# Reading a minibinder's interface with janus-B

The target is sex-regulated protein janus-B from Drosophila pseudoobscura pseudoobscura: MKILNCFSLIGQCAKPILRTYTSPAADLLKLPRVDIKEGKLRYLLLSVYIHGETKHARTVVRGWNTDSHDDIYYKNVRAMEKLGLCTKCLGGGKMDNDESARKIKIHGSCKTFGAANHHKTKEILLSSSKYKNFNITVKK

The starting design is an 82-residue minibinder: GRRELVRQVREATEAVYDVADQFSFAESMERLLNGFLKVMQKNGLSLQEAKELLEQVAEEFPDEEIELHANVMSEAVEKIMQ

Here is the predicted structure of the unmutated complex.
Amino acid sequence: MKILNCFSLIGQCAKPILRTYTSPAADLLKLPRVDIKEGKLRYLLLSVYIHGETKHARTVVRGWNTDSHDDIYYKNVRAMEKLGLCTKCLGGGKMDNDESARKIKIHGSCKTFGAANHHKTKEILLSSSKYKNFNITVKK
Amino acid sequence: GRRELVRQVREATEAVYDVADQFSFAESMERLLNGFLKVMQKNGLSLQEAKELLEQVAEEFPDEEIELHANVMSEAVEKIMQ
């Protein structure tokens, strides 16, 4: 049955519930898809998921200036474990992130985890509001 | 028919996830609910019917972001119905 005023009332009653809503899947949505620093950095492409559930996963980009991709991996694993989430590394590489010029160059690989699919990384960056207007290139 | 309803729910989900990073989680959830309520109002759907459509969108469209957003909203709708 159609009740026009019922939908407006549902919206008002639901707001407090949504504001505090949490679940493992909601925790995945709260994760930034992209968290990278400016400058020359190492990055990893990570799949974050609810342990034992394949349909609730999120692919995220993480990176900063460090001497080892392992630093990025273990920091993120520890952060995800605090949320009850599992992490799988999909590979890595390097970026030259020049935010003032709105340019990112993606290249290279990770010794431990191999090369990420840099074109997937580019897609994720372009889906973010911060980087969607950047000139993003993948270099072999 | 049913295919058109699924399309409308998918589009409402996509509209929110395209801009989700500009808002807090709570704001994004409210925007998702509001778009979803518009589809319900247009088509005369109950909350239970709408939850089933969200679950169908999550199953039929294996885009990771669509699947995740639709599943989280389905969970939230279930909590609202309680």

The site is largely helical. It includes the target's nonpolar F7, I10, L18, A25 and L29, a more polar stretch from K55 to T59, and the serines S128 and S129. Binder helices 2 and 4 cover most of it, while helix 1 reaches the serines. All structures and binding effects here come from computation, not measurement.

## Round 1: A76->I

What does the binder substitution A76->I do to binding?

Result: Predicted binding becomes stronger, and this variant becomes the current lead.

On helix 4, alanine only grazes the target's L18 and Y21, whereas isoleucine packs against both. The larger nonpolar side chain probably fills space that alanine leaves open. Elsewhere, binder F25 gains contact with target Y21, while binder M29 and L33 lose target L18.

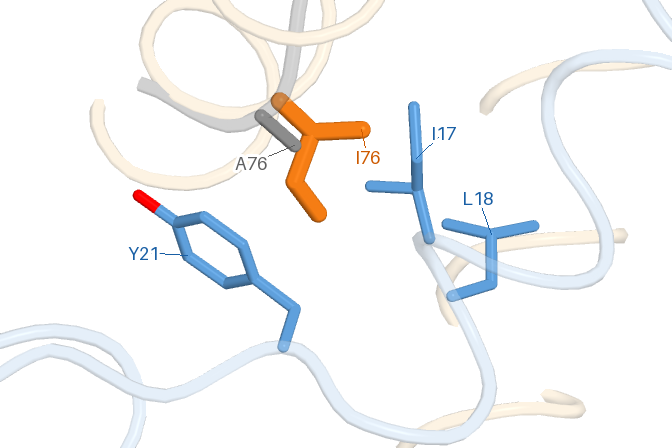
A76->I beside target I17, L18 and Y21, with the old side chain gray, the new one orange and target residues blue. Each close-up shows one of several predicted models, with close polar atoms joined by dashes; the text counts only contacts that most of the models share.

## Round 2: Q22->K

Is the Q22->K variant a stronger or weaker binder than the current lead?

Result: Neither; it is predicted to be about on par, and the lead stays.

Glutamine on helix 1 rests against target S129, and lysine does the same. Its positive charge finds no new partner.

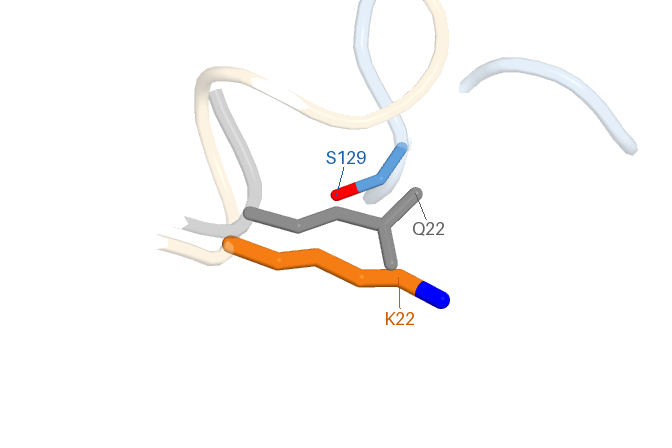
Q22->K beside target S129.

## Round 3: G1->S

Is G1->S affinity-enhancing, affinity-reducing or affinity-neutral?

Result: Affinity-neutral in the prediction, so it is not kept.

The binder's first residue lies in a loop, where neither glycine nor serine holds a lasting contact with the target.

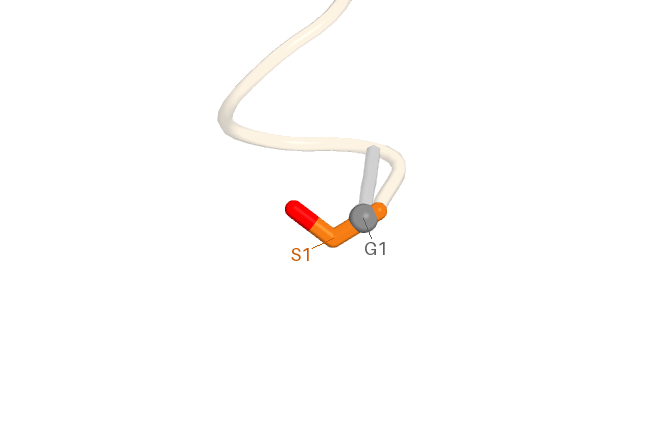
G1->S, with no target residue near enough to draw.

## Round 4: N71->L

Should the N71->L variant be considered a downgrade from the current lead?

Result: No, predicted binding makes it essentially a lateral move, and the lead is unchanged.

Asparagine on helix 4 touches and hydrogen-bonds to target H56. Leucine gives up that bond but packs against both target A25 and H56, while binder E67 picks up a hydrogen bond to the histidine and binder L68 loses touch with it. These gains and losses may cancel.

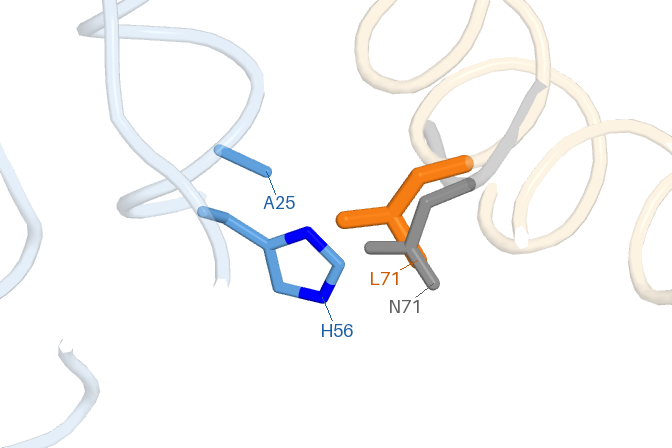
N71->L beside target A25 and H56.

## Round 5: Q22->T

What consequence does Q22->T have for binding?

Result: Little or none is predicted, so glutamine stays.

The shorter threonine only brushes target S129, where glutamine packs against it. Together with the lysine variant, this suggests that little depends on binder position 22.

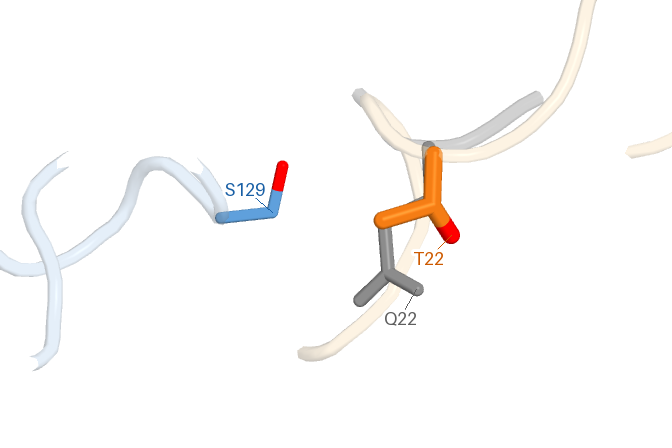
Q22->T beside target S129.

## Round 6: M29->W and L37->E

Do M29->W and L37->E make a stronger or weaker binder than the current lead?

Result: Far weaker, by prediction, and the pair is dropped.

Both positions are on helix 2. In the lead, M29 meets target L29, and binder L37 lies against target F7 and I10. The variant cannot be placed reliably on the target, so its contacts are unknown. Tryptophan may be too bulky, or glutamate may be costly to bury against nonpolar residues, but the two effects cannot be separated.

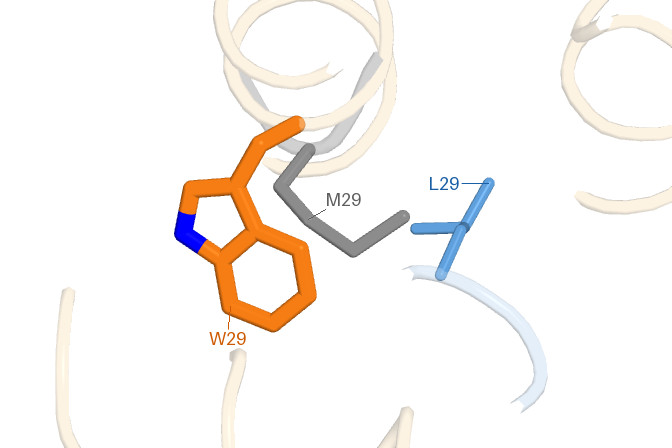
M29->W near target L29, with the old binder laid onto the new pose.

## Round 7: D18->K and E67->A

Does the pair D18->K and E67->A enhance affinity, reduce it or leave it alone?

Result: It enhances predicted affinity, and both substitutions join the current lead.

On helix 1, D18 skims target S127 and K132, and lysine skims only S127. On helix 4, E67 rests against target K55, while alanine makes no stable contact. The contacts do not explain the gain, and neither substitution can take the credit alone.

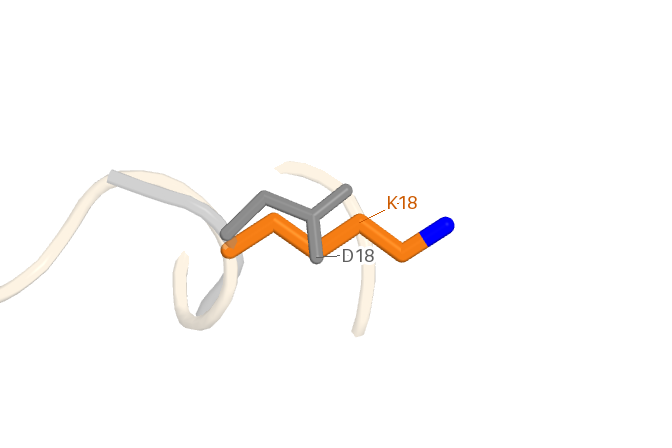
D18->K, with no target residue within drawing range.

## Round 8: K38->E

Is the K38->E variant a step down from the current lead?

Result: No, it is a sideways step in predicted binding and is not carried forward.

Lysine on helix 2 hardly reaches target F7, whereas glutamate packs against it. A carboxylate is a poor match for a nonpolar ring, which may be why the closer contact brings no clear benefit.

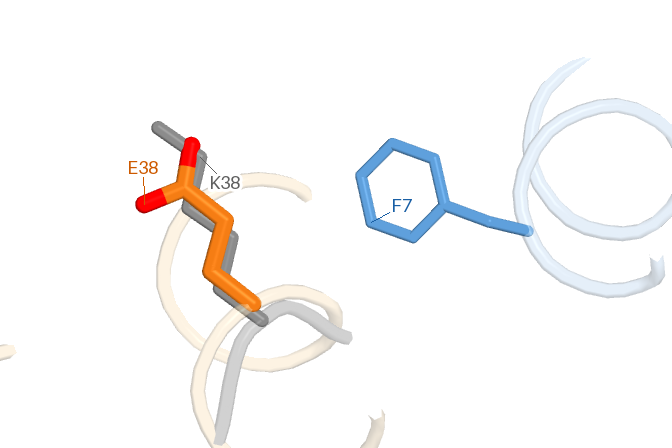
K38->E beside target F7.

## Round 9: E30->F and L37->K

How do E30->F and L37->K affect binding?

Result: Predicted binding becomes slightly weaker, so the lead stands.

On helix 2, E30 packs against target K15 and L18 and forms a salt bridge with that lysine. Phenylalanine touches target A14 and K15 but cannot make the bridge. At binder position 37, lysine keeps leucine's contact with target F7 but loses I10. Either loss could contribute, and several other contacts shift too.

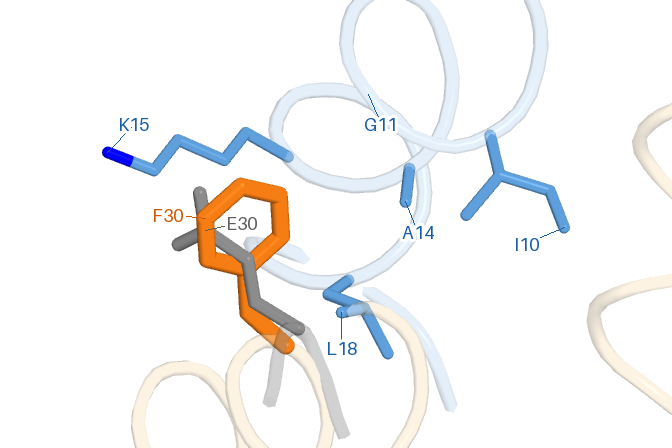
E30->F among target I10, G11, A14, K15 and L18.

## Round 10: K38->W and E64->S

With K38->W and E64->S, is the binder stronger or weaker than the current lead?

Result: Weaker in the prediction, and neither substitution is kept.

On helix 4, E64 lies against target R58 and T59 and hydrogen-bonds to both the backbone and side chain of T59. The shorter serine keeps none of this. At binder position 38, tryptophan makes no settled contact where lysine grazed target F7. The lost hydrogen bonds are a plausible cause, though E64->S is not tested alone.

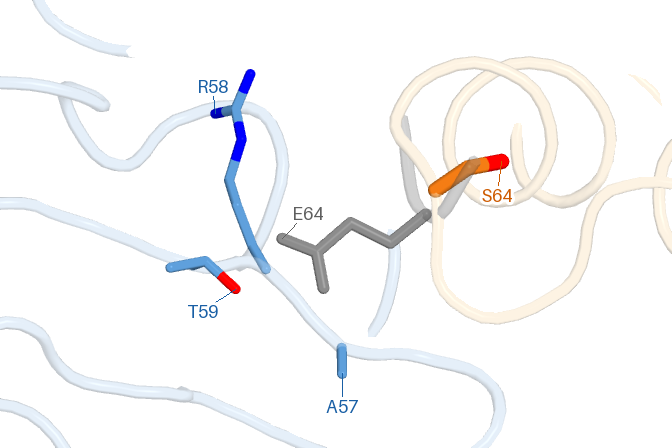
E64->S beside target A57, R58 and T59.

## Round 11: F61->D and N71->L

How would you categorise F61->D with N71->L: affinity-enhancing, affinity-reducing or affinity-neutral?

Result: Affinity-enhancing, as computed, and both enter the current lead.

Binder position 61 is in a loop, with no persistent target contact as either residue. At binder position 71, asparagine touches target H56 and leucine adds A25. Leucine alone is neutral in round 4, which hints at a role for F61->D. However, the lead has changed since then, and its N71 no longer has a hydrogen bond to lose, so the credit remains uncertain.

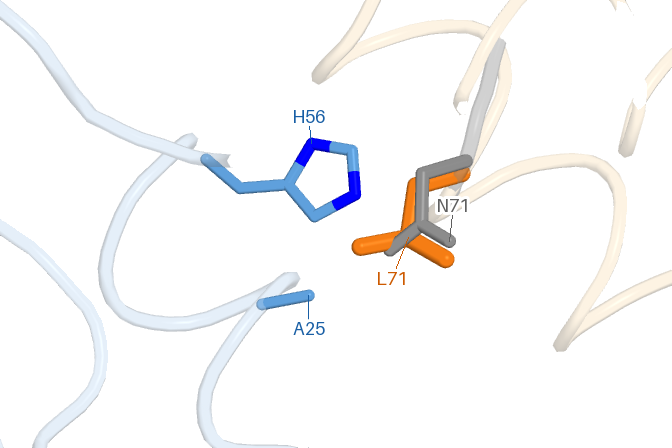
N71->L next to target A25 and H56.

## Round 12: L37->K and E59->R

Do L37->K and E59->R amount to a downgrade from the current lead?

Result: No, modelled binding is essentially level, and the lead stays.

At binder position 37, lysine this time retains both of leucine's partners, target F7 and I10, perhaps through the hydrocarbon part of its side chain. On helix 3, glutamate and arginine at position 59 each only brush target K55.

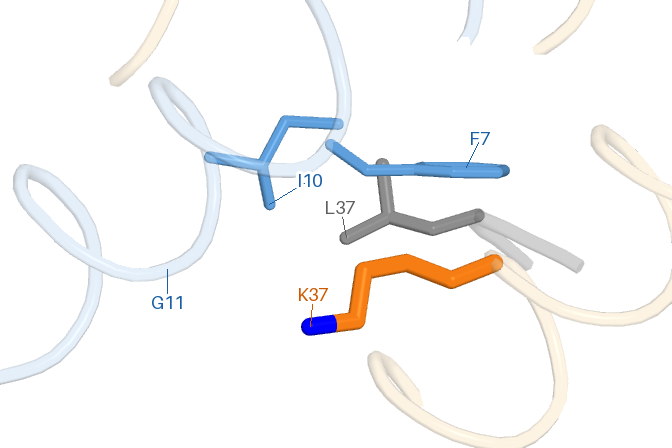
L37->K beside target F7, I10 and G11.

## Round 13: F23->Y and E59->R

What happens to binding with F23->Y and E59->R?

Result: It is predicted to stay about the same, so neither is adopted.

Binder loop position 23 makes no regular target contact with either ring, and position 59 again just grazes target K55. A new backbone hydrogen bond from binder D61 to that lysine brings no evident net gain.

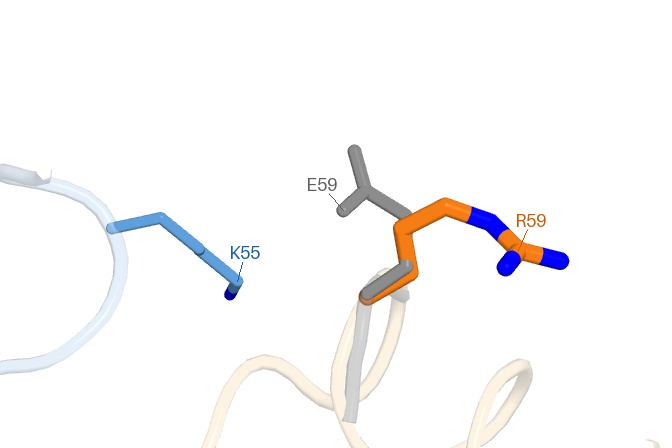
E59->R beside target K55.

## Round 14: Y17->V

Does the Y17->V variant bind more strongly or more weakly than the current lead?

Result: Slightly more strongly, by prediction, and it becomes the lead.

Neither tyrosine nor valine at this helix 1 position stays in contact with the target, and binder M29 loses its contact with target L29. The small gain has no clear explanation in the contacts.

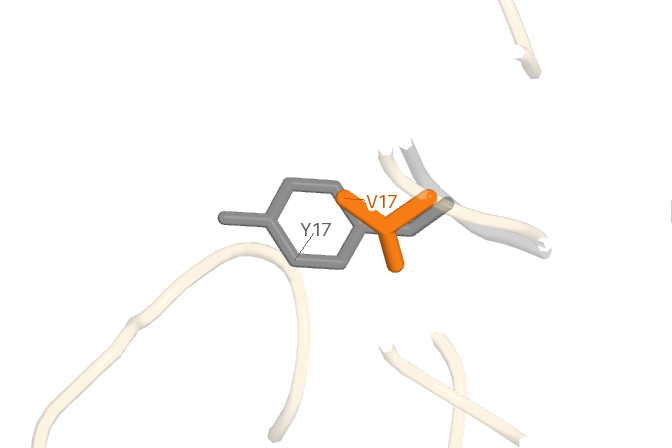
Y17->V, with no target residue close enough to show.

## What this target wants from a binder

The best design overall is: GRRELVRQVREATEAVVKVADQFSFAESMERLLNGFLKVMQKNGLSLQEAKELLEQVAEEDPDEEIALHALVMSEIVEKIMQ

It carries Y17->V, D18->K, F61->D, E67->A, N71->L and A76->I, and is predicted to bind far better than the start.

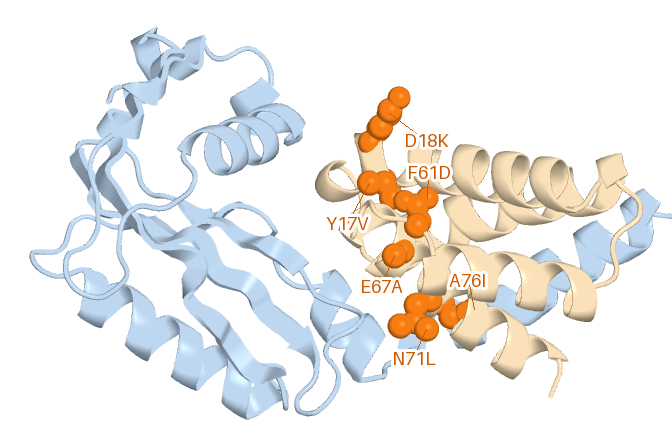
The whole final complex, with the target pale blue, the binder pale orange and side chains that differ from the start as orange spheres.

The predictions favor a nonpolar face on binder helix 4. The clearest evidence is at position 76, where isoleucine reaches target L18 and Y21 and outperforms alanine. Binder L68, L71 and V72, with F25 from helix 2, cover the surface around target A25 and L29. Binder L37 and M40 meet target F7, although lysine can be tolerated at position 37.

Around this core, the modelled interface uses acidic side chains with specific partners. Binder E64 hydrogen-bonds to target T59, binder D21 to target S129, and binder E75 to target Y21 and S23. Binder E65 forms salt bridges with target R33 and R58. Of these four, only E64 is varied, so the others rest on structural evidence alone.

The substitutions tried singly at binder positions 1, 22 and 38 offer little. The predictions favor keeping V17, K18, D61 and A67 in the binder, even though contacts do not show why. They disfavor M29->W with L37->E most strongly, then K38->W with E64->S, and mildly E30->F with L37->K. Since these are pairs, the cautious reading is to avoid combining bulk and negative charge on the nonpolar face of helix 2, and to preserve the glutamate that reaches target T59.